# Fitting a Helical Minibinder to a Phasin Domain

A helical surface that mixes hydrophobic and polar side chains poses a double problem: a binder must cover the hydrophobic groups without stranding the polar ones away from water or a hydrogen-bonding partner. Here that surface belonged to a phasin domain-containing protein from Aurantimonadaceae, and the binder had 70 residues. All structures and outcomes below were predicted by a model, and none was tested experimentally.

Target sequence: MNMYADAGQAGKEAMDNFIKSVSTVTKGFQQIAAETGEFTKRNYETSTKLLEELAQTRTPDKAIELQSAYAKSFYEAWMSQATKIGELYTNIARESFKPLETNMNKAASYAQDSVQQAA

Starting binder, the first running best: SRREREIIEVYRSPVRELLRFAREVRDEVERNGGDSPESEFLLFLAQPAIPAGLFFLRFFLISALRSANN

This is the structural model for those sequences.
């Protein structure tokens, strides 16, 4: 390959990889939004069911028991959701970084070739 | 049971109000088609109100029972 064809191909590949990173981030945030929406729906349904049970409760001890069970379930759901969202963010970062890493490796390769040629 | 029954009856009124709010949100979501962007926004806005109300009601109930023991 001649030097101009190599530079043109490298520039095209760098742009393509940048676009892949942007696309990966966009799709990742769409997935996070969908997951958040489902989590919100489940929380709402669970809370409404608890309220229905509390409205029928006639003893304070049972009301406290129901609320304590709900609090435990809510905490567990929140921790599960936080873990799931954290994994999604980590995956987005990892997958979006791969095309950028390729660009950096190619830039380093060009810098190395340039030094060797000058030497 | 006498003070406790009075406390639980006072407690049930705000529980019913919060339940009525939750049912109004559900009815509005169903009118908007359930899975539409408007429905998701309503659920998102209503989500923190219900746990916040439940925390307040739990605090109220426990405090009232502790006062009854004094």

(1) The first mutant was Leu19Lys/Arg26Tyr/Arg58Thr. Binder Leu19 lay against target Leu51 and Glu52, Arg26 grazed target Tyr44, and binder Arg58 touched target Gln67 and hydrogen-bonded to Ser68. Carrying these mutations, the binder was predicted to be weaker than the running best. It could not be placed reliably, so no contacts explained the loss, although a charge beside target Leu51 may have been unfavorable.

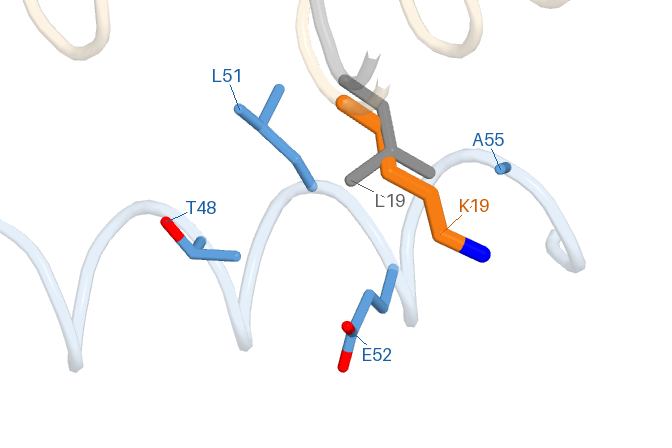
Leu19Lys, overlaid on the earlier pose, with the old side chain gray, the new one orange, and target Leu51, Glu52 and their neighbors blue. The close-ups each come from a single predicted structure, whose polar contacts are dashed; the discussion ignores those that don't recur across predictions.

(2) Arg58Asn alone shortened the binder side chain that met target Gln67 and Ser68. The substitution was roughly neutral with respect to predicted affinity. Asparagine still touched Gln67 but lost the hydrogen bond to Ser68, suggesting that this bond contributed little.

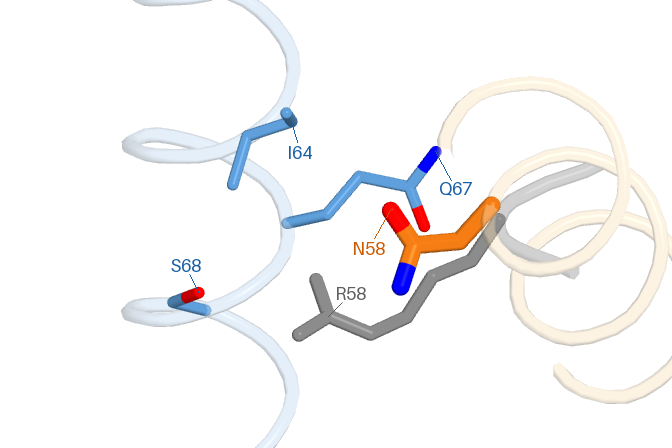
Arg58Asn beside target Ile64, Gln67 and Ser68.

(3) Next came Arg12Lys/Glu40Gln/Leu65Met. Binder Arg12 hydrogen-bonded to the target's Ala55 backbone, close to the like charge of target Arg58; binder Glu40 skimmed target Gly37, and Leu65 rested on target Pro60. Judged against the running best, the mutant's modelled hold was firmer, and it became the running best. Lys12 bonded to the backbones of target Ala55 and Thr57, Gln40 stayed peripheral, Met65 kept the proline contact, and binder Tyr11 reached target Ala63. Reduced repulsion or better packing may have helped, but no mutation was isolated.

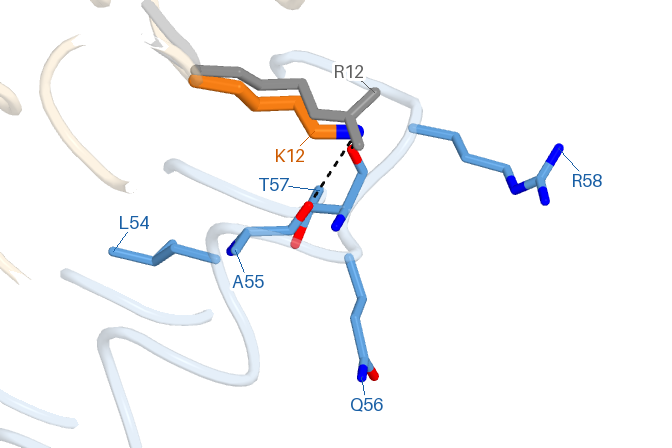
Arg12Lys beside target Ala55, Thr57 and Arg58.

(4) In Arg26Glu/Ala46Glu/Ile50Gln, the first two original residues made only glancing contacts, both including target Tyr44, whereas Ile50 packed against target Tyr44 and Ser47. Per the model, the combination probably impaired recognition severely. No dependable pose emerged; plausibly, the surface facing the tyrosine ring had become too polar.

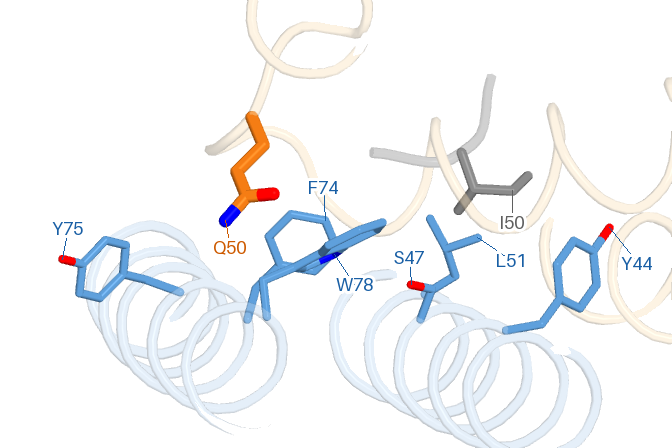
Ile50Gln, overlaid on the earlier pose, near target Tyr44, Ser47 and Phe74.

(5) Val15Trp/Arg58Asp replaced a valine lying against target Leu54 and Ala55, and the arginine at target Gln67 and Ser68. Following these mutations, the target was expected to be bound worse than by the running best. The new contacts were uncertain, leaving tryptophan's bulk and aspartate's charge as possible causes.

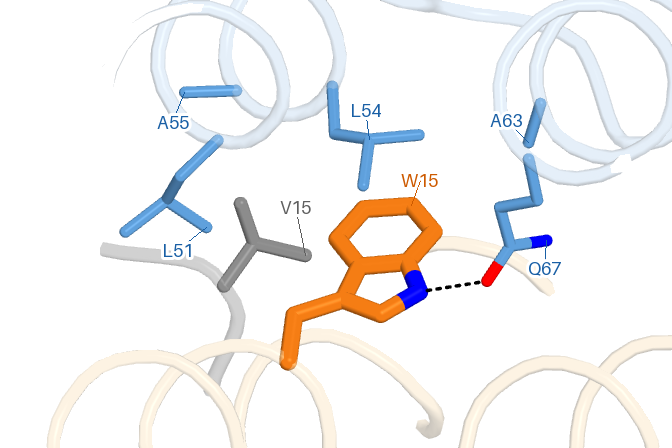
Val15Trp beside target Leu51, Leu54 and Ala55.

(6) Ile62Trp enlarged a side chain that touched target Ile64. Engineered into the running best, the mutation roughly preserved predicted binding. Tryptophan made no persistent target contact, so the original contact appeared dispensable.

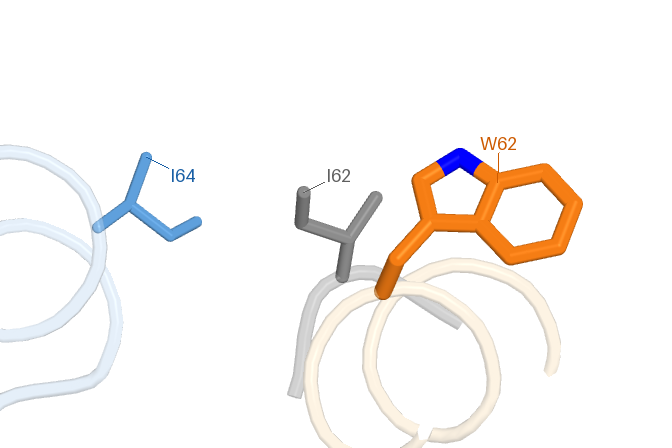
Ile62Trp with target Ile64.

(7) Ala22Gly removed the methyl group from a residue whose backbone hydrogen-bonded to target Tyr44. Carrying glycine, the binder was computed to be weaker than the running best, and its placement was uncertain. Because glycine retains the backbone groups, the likely cost lay in a more flexible first helix or poorer local packing.

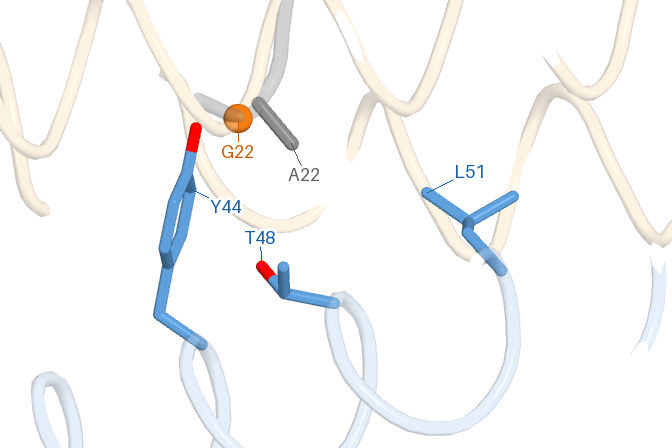
Ala22Gly, overlaid on the earlier pose, near target Tyr44, Thr48 and Leu51.

(8) Arg58Tyr/Ala64Ser changed the arginine at target Gln67 and Ser68, along with an alanine lacking any lasting target contact. The double substitution enhanced predicted affinity and was carried forward. Tyr58 packed against both target residues, hydrogen-bonding to Ser68 and making a backbone hydrogen bond with Gln67, while binder Phe55 gained contacts with target Tyr70 and Phe74. Ser64 remained unengaged, making the aromatic ring the likelier, though unproven, contributor.

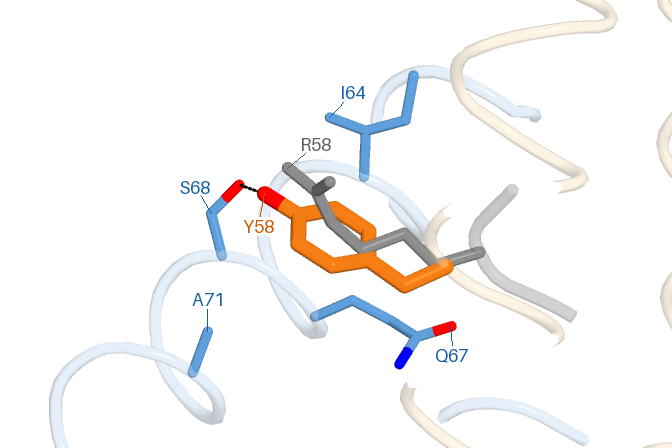
Arg58Tyr beside target Gln67, Ser68 and Ala71.

(9) Ile8Leu/Leu43Phe altered residues resting, respectively, on target Arg58, Thr59 and Pro60 and on target Tyr44. Judged against the running best, the predicted hold was neither firmer nor looser. Leu8 kept the same partners and Phe43 added target Thr40 and Lys41, but binder Val25 lost target Tyr44 and binder Leu61 lost target Pro60. Gains and losses may have cancelled.

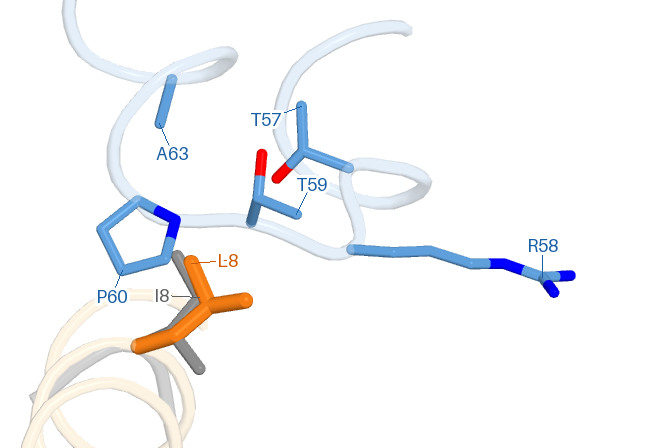
Ile8Leu beside target Arg58, Thr59 and Pro60.

(10) Leu43Met/Leu57Ser replaced one leucine on target Tyr44 and another that only brushed target Gln67. Per the model, the pair probably impaired recognition. Met43 touched target Lys41 and Tyr44, and Ser57 remained marginal. Binder Tyr58 shifted its packing from target Ser68 to Ile64, and binder Phe55 lost target Tyr70. Perhaps Leu57 had braced these neighbors, although methionine could not be excluded as the cause.

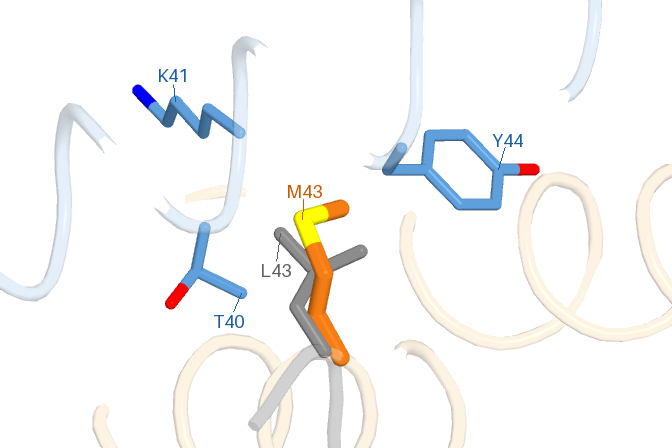
Leu43Met beside target Thr40, Lys41 and Tyr44.

(11) Ile8His/Tyr58Gln exchanged the isoleucine on target Arg58, Thr59 and Pro60 and the tyrosine on target Gln67 and Ser68. Following these mutations, the target was predicted to be bound far worse. His8 kept its predecessor's partners and added a hydrogen bond to target Thr57. Gln58 still bonded to Ser68 but lost the packing there and the backbone bond with Gln67. Binder Glu4 and Tyr11 also lost target Pro60 and Leu54, respectively. The new polar contact apparently could not repay these losses.

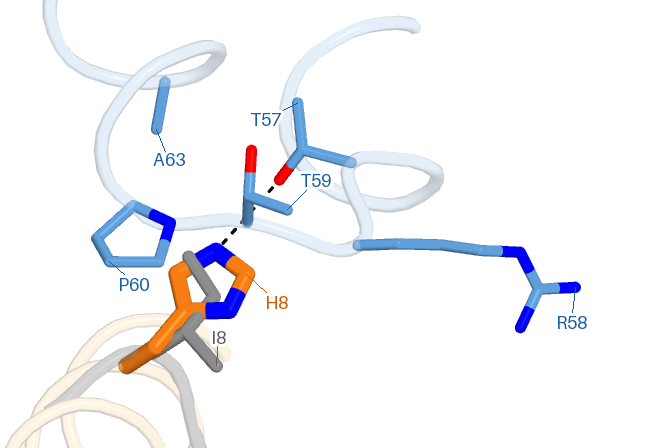
Ile8His beside target Thr57, Arg58, Thr59 and Pro60.

(12) Arg26His changed a residue that by then made a backbone hydrogen bond with target Tyr44. Engineered into the running best, the mutation essentially preserved modelled binding. Histidine kept the bond, which presumably needed no particular side chain, and packed against the tyrosine without evident benefit.

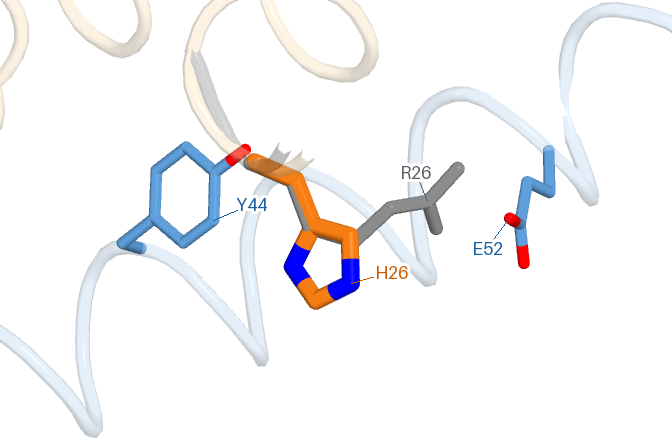
Arg26His with target Tyr44 and Glu52.

(13) Phe44Arg/Leu54Phe replaced a phenylalanine that grazed target Thr40 and a leucine nestled among target Ser47, Leu50, Leu51 and Tyr70, with a backbone bond to Gln67. Carrying both, the binder was predicted to be weaker than the running best. Phe54 retained those contacts, Arg44 hydrogen-bonded to target Thr36 and the Ala33 backbone, and some packing appeared elsewhere. However, binder Phe55 lost target Tyr70, Ala71 and Phe74, possibly displaced by its bulkier neighbor.

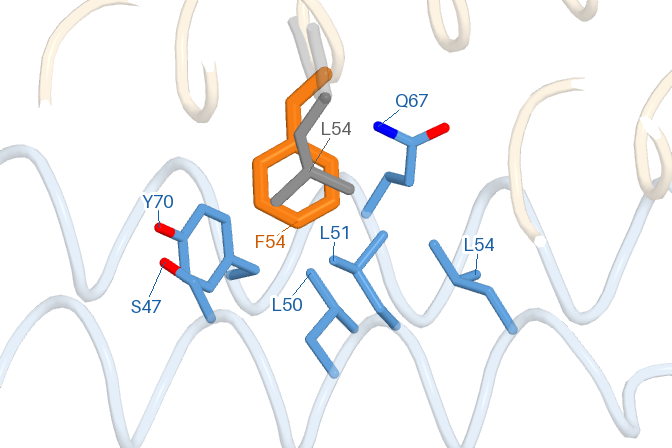
Leu54Phe among target Ser47, Leu50, Leu51 and Tyr70.

(14) Lys12Tyr/Tyr58Gln/Leu61Trp changed the lysine bonded to the target's Ala55 and Thr57 backbones, the tyrosine on target Gln67 and Ser68, and a leucine against target Pro60, Ala63 and Ile64. The triple substitution greatly reduced predicted affinity. Without a trustworthy pose, lost interactions could not be distinguished from crowding by the new rings.

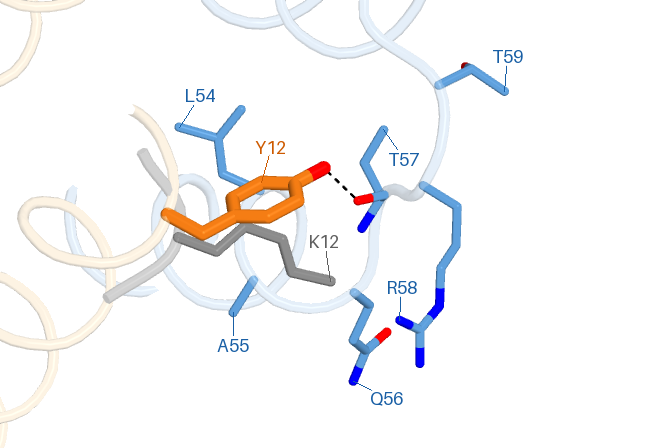
Lys12Tyr beside target Ala55, Thr57 and Arg58.

(15) Gln47Glu converted an amide touching target Thr40 into a carboxylate. Judged against the running best, the mutant's computed hold was firmer, and it was adopted. Glu47 lay against target Thr40, Asn43 and Tyr44. Binder Leu43 gained target Lys41 and binder Phe44 gained target Thr36, although binder Val25 left target Tyr44. No new salt bridge appeared, so closer seating of the second helix was a plausible explanation.

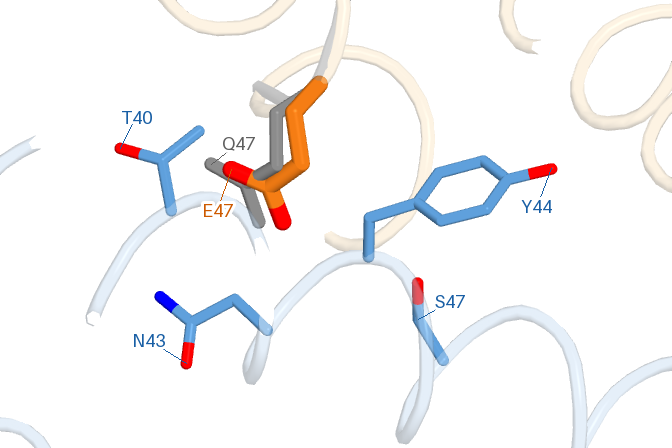
Gln47Glu beside target Thr40, Asn43 and Tyr44.

(16) Lys12Arg/Gln40Glu/Ala49Leu changed the lysine bonded to target Ala55 and Thr57, plus two residues without stable target contacts. Per the model, it probably left recognition intact. Arg12 lost the Thr57 bond and again approached target Arg58, while Glu40 and Leu49 stayed unengaged. Reversing two of the third mutant's changes thus cost little, hinting that Met65 had mattered there, although Ala49Leu and the intervening mutations clouded the comparison.

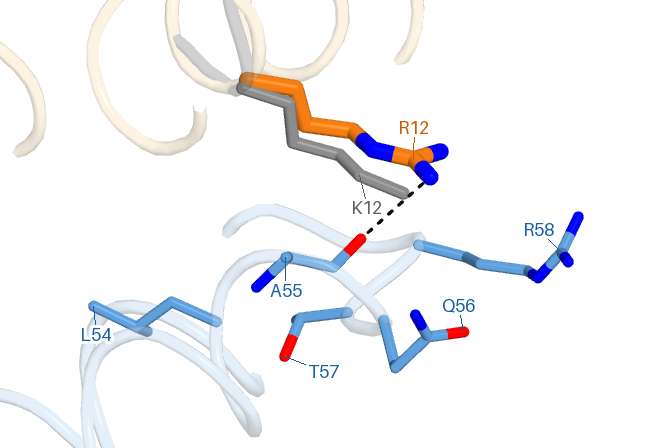
Lys12Arg beside target Ala55, Thr57 and Arg58.

(17) Leu54Glu/Tyr58Ser replaced the leucine among target Ser47, Leu50, Leu51 and Tyr70 and the tyrosine on target Gln67 and Ser68. Following these mutations, the target was expected to be bound far worse than by the running best. No reliable complex was obtained, but burying a carboxylate among leucines and removing an aromatic surface could both have been costly.

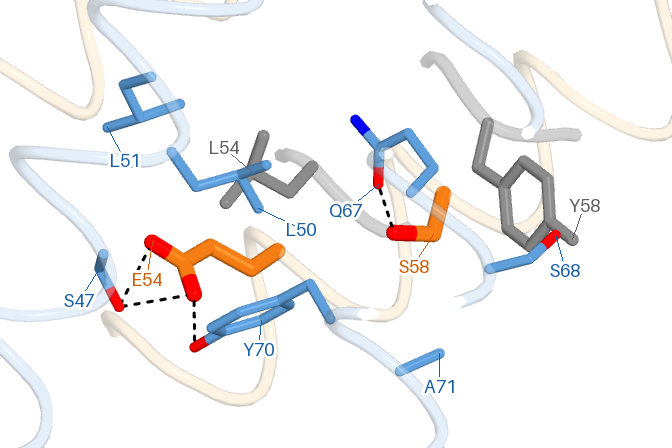
Leu54Glu/Tyr58Ser with target Leu50, Leu51, Gln67, Ser68 and Tyr70.

The best design overall was mutant 15, which carried Arg12Lys/Glu40Gln/Gln47Glu/Arg58Tyr/Ala64Ser/Leu65Met. It was predicted to bind far better than the starting binder, with a confidently modelled interface.

Final sequence: SRREREIIEVYKSPVRELLRFAREVRDEVERNGGDSPESQFLLFLAEPAIPAGLFFLYFFLISSMRSANN

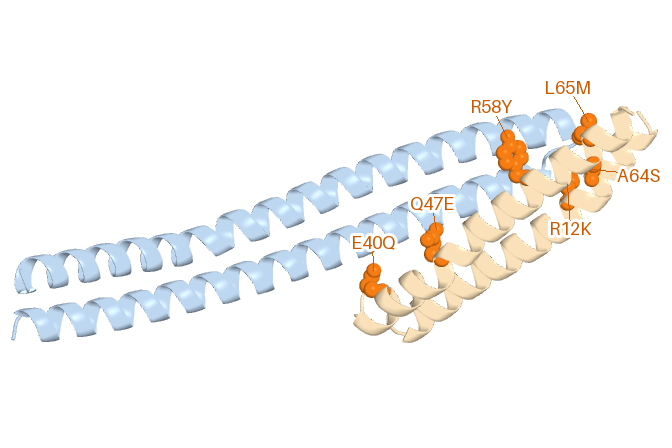
The final complex, with the target pale blue, the binder pale orange, and side chains that differ from the start as orange spheres.

The predictions favored a largely hydrophobic face spread over two helices. On the first, binder Ile8, Tyr11, Val15, Leu18 and Leu19 covered the target between Leu51 and Ala63, with lysine or arginine at binder position 12 bonding to the target backbone and binder Arg23 pairing with target Glu52. On the second, binder Ile50, Leu54 and Phe55 met the target's leucine and aromatic patch, while binder Leu61 and Met65 covered target Pro60. Single mutations supported glutamate at binder position 47 and alanine over glycine at 22; support for tyrosine at 58 and methionine at 65 came only from combinations.

With the same caution about combined mutations, the predictions disfavored polar or charged replacements at binder positions 8, 19, 50 and 54, large rings at 15 and 54, and smaller polar residues in place of Tyr58. They favored keeping the packing intact over adding hydrogen bonds at its expense.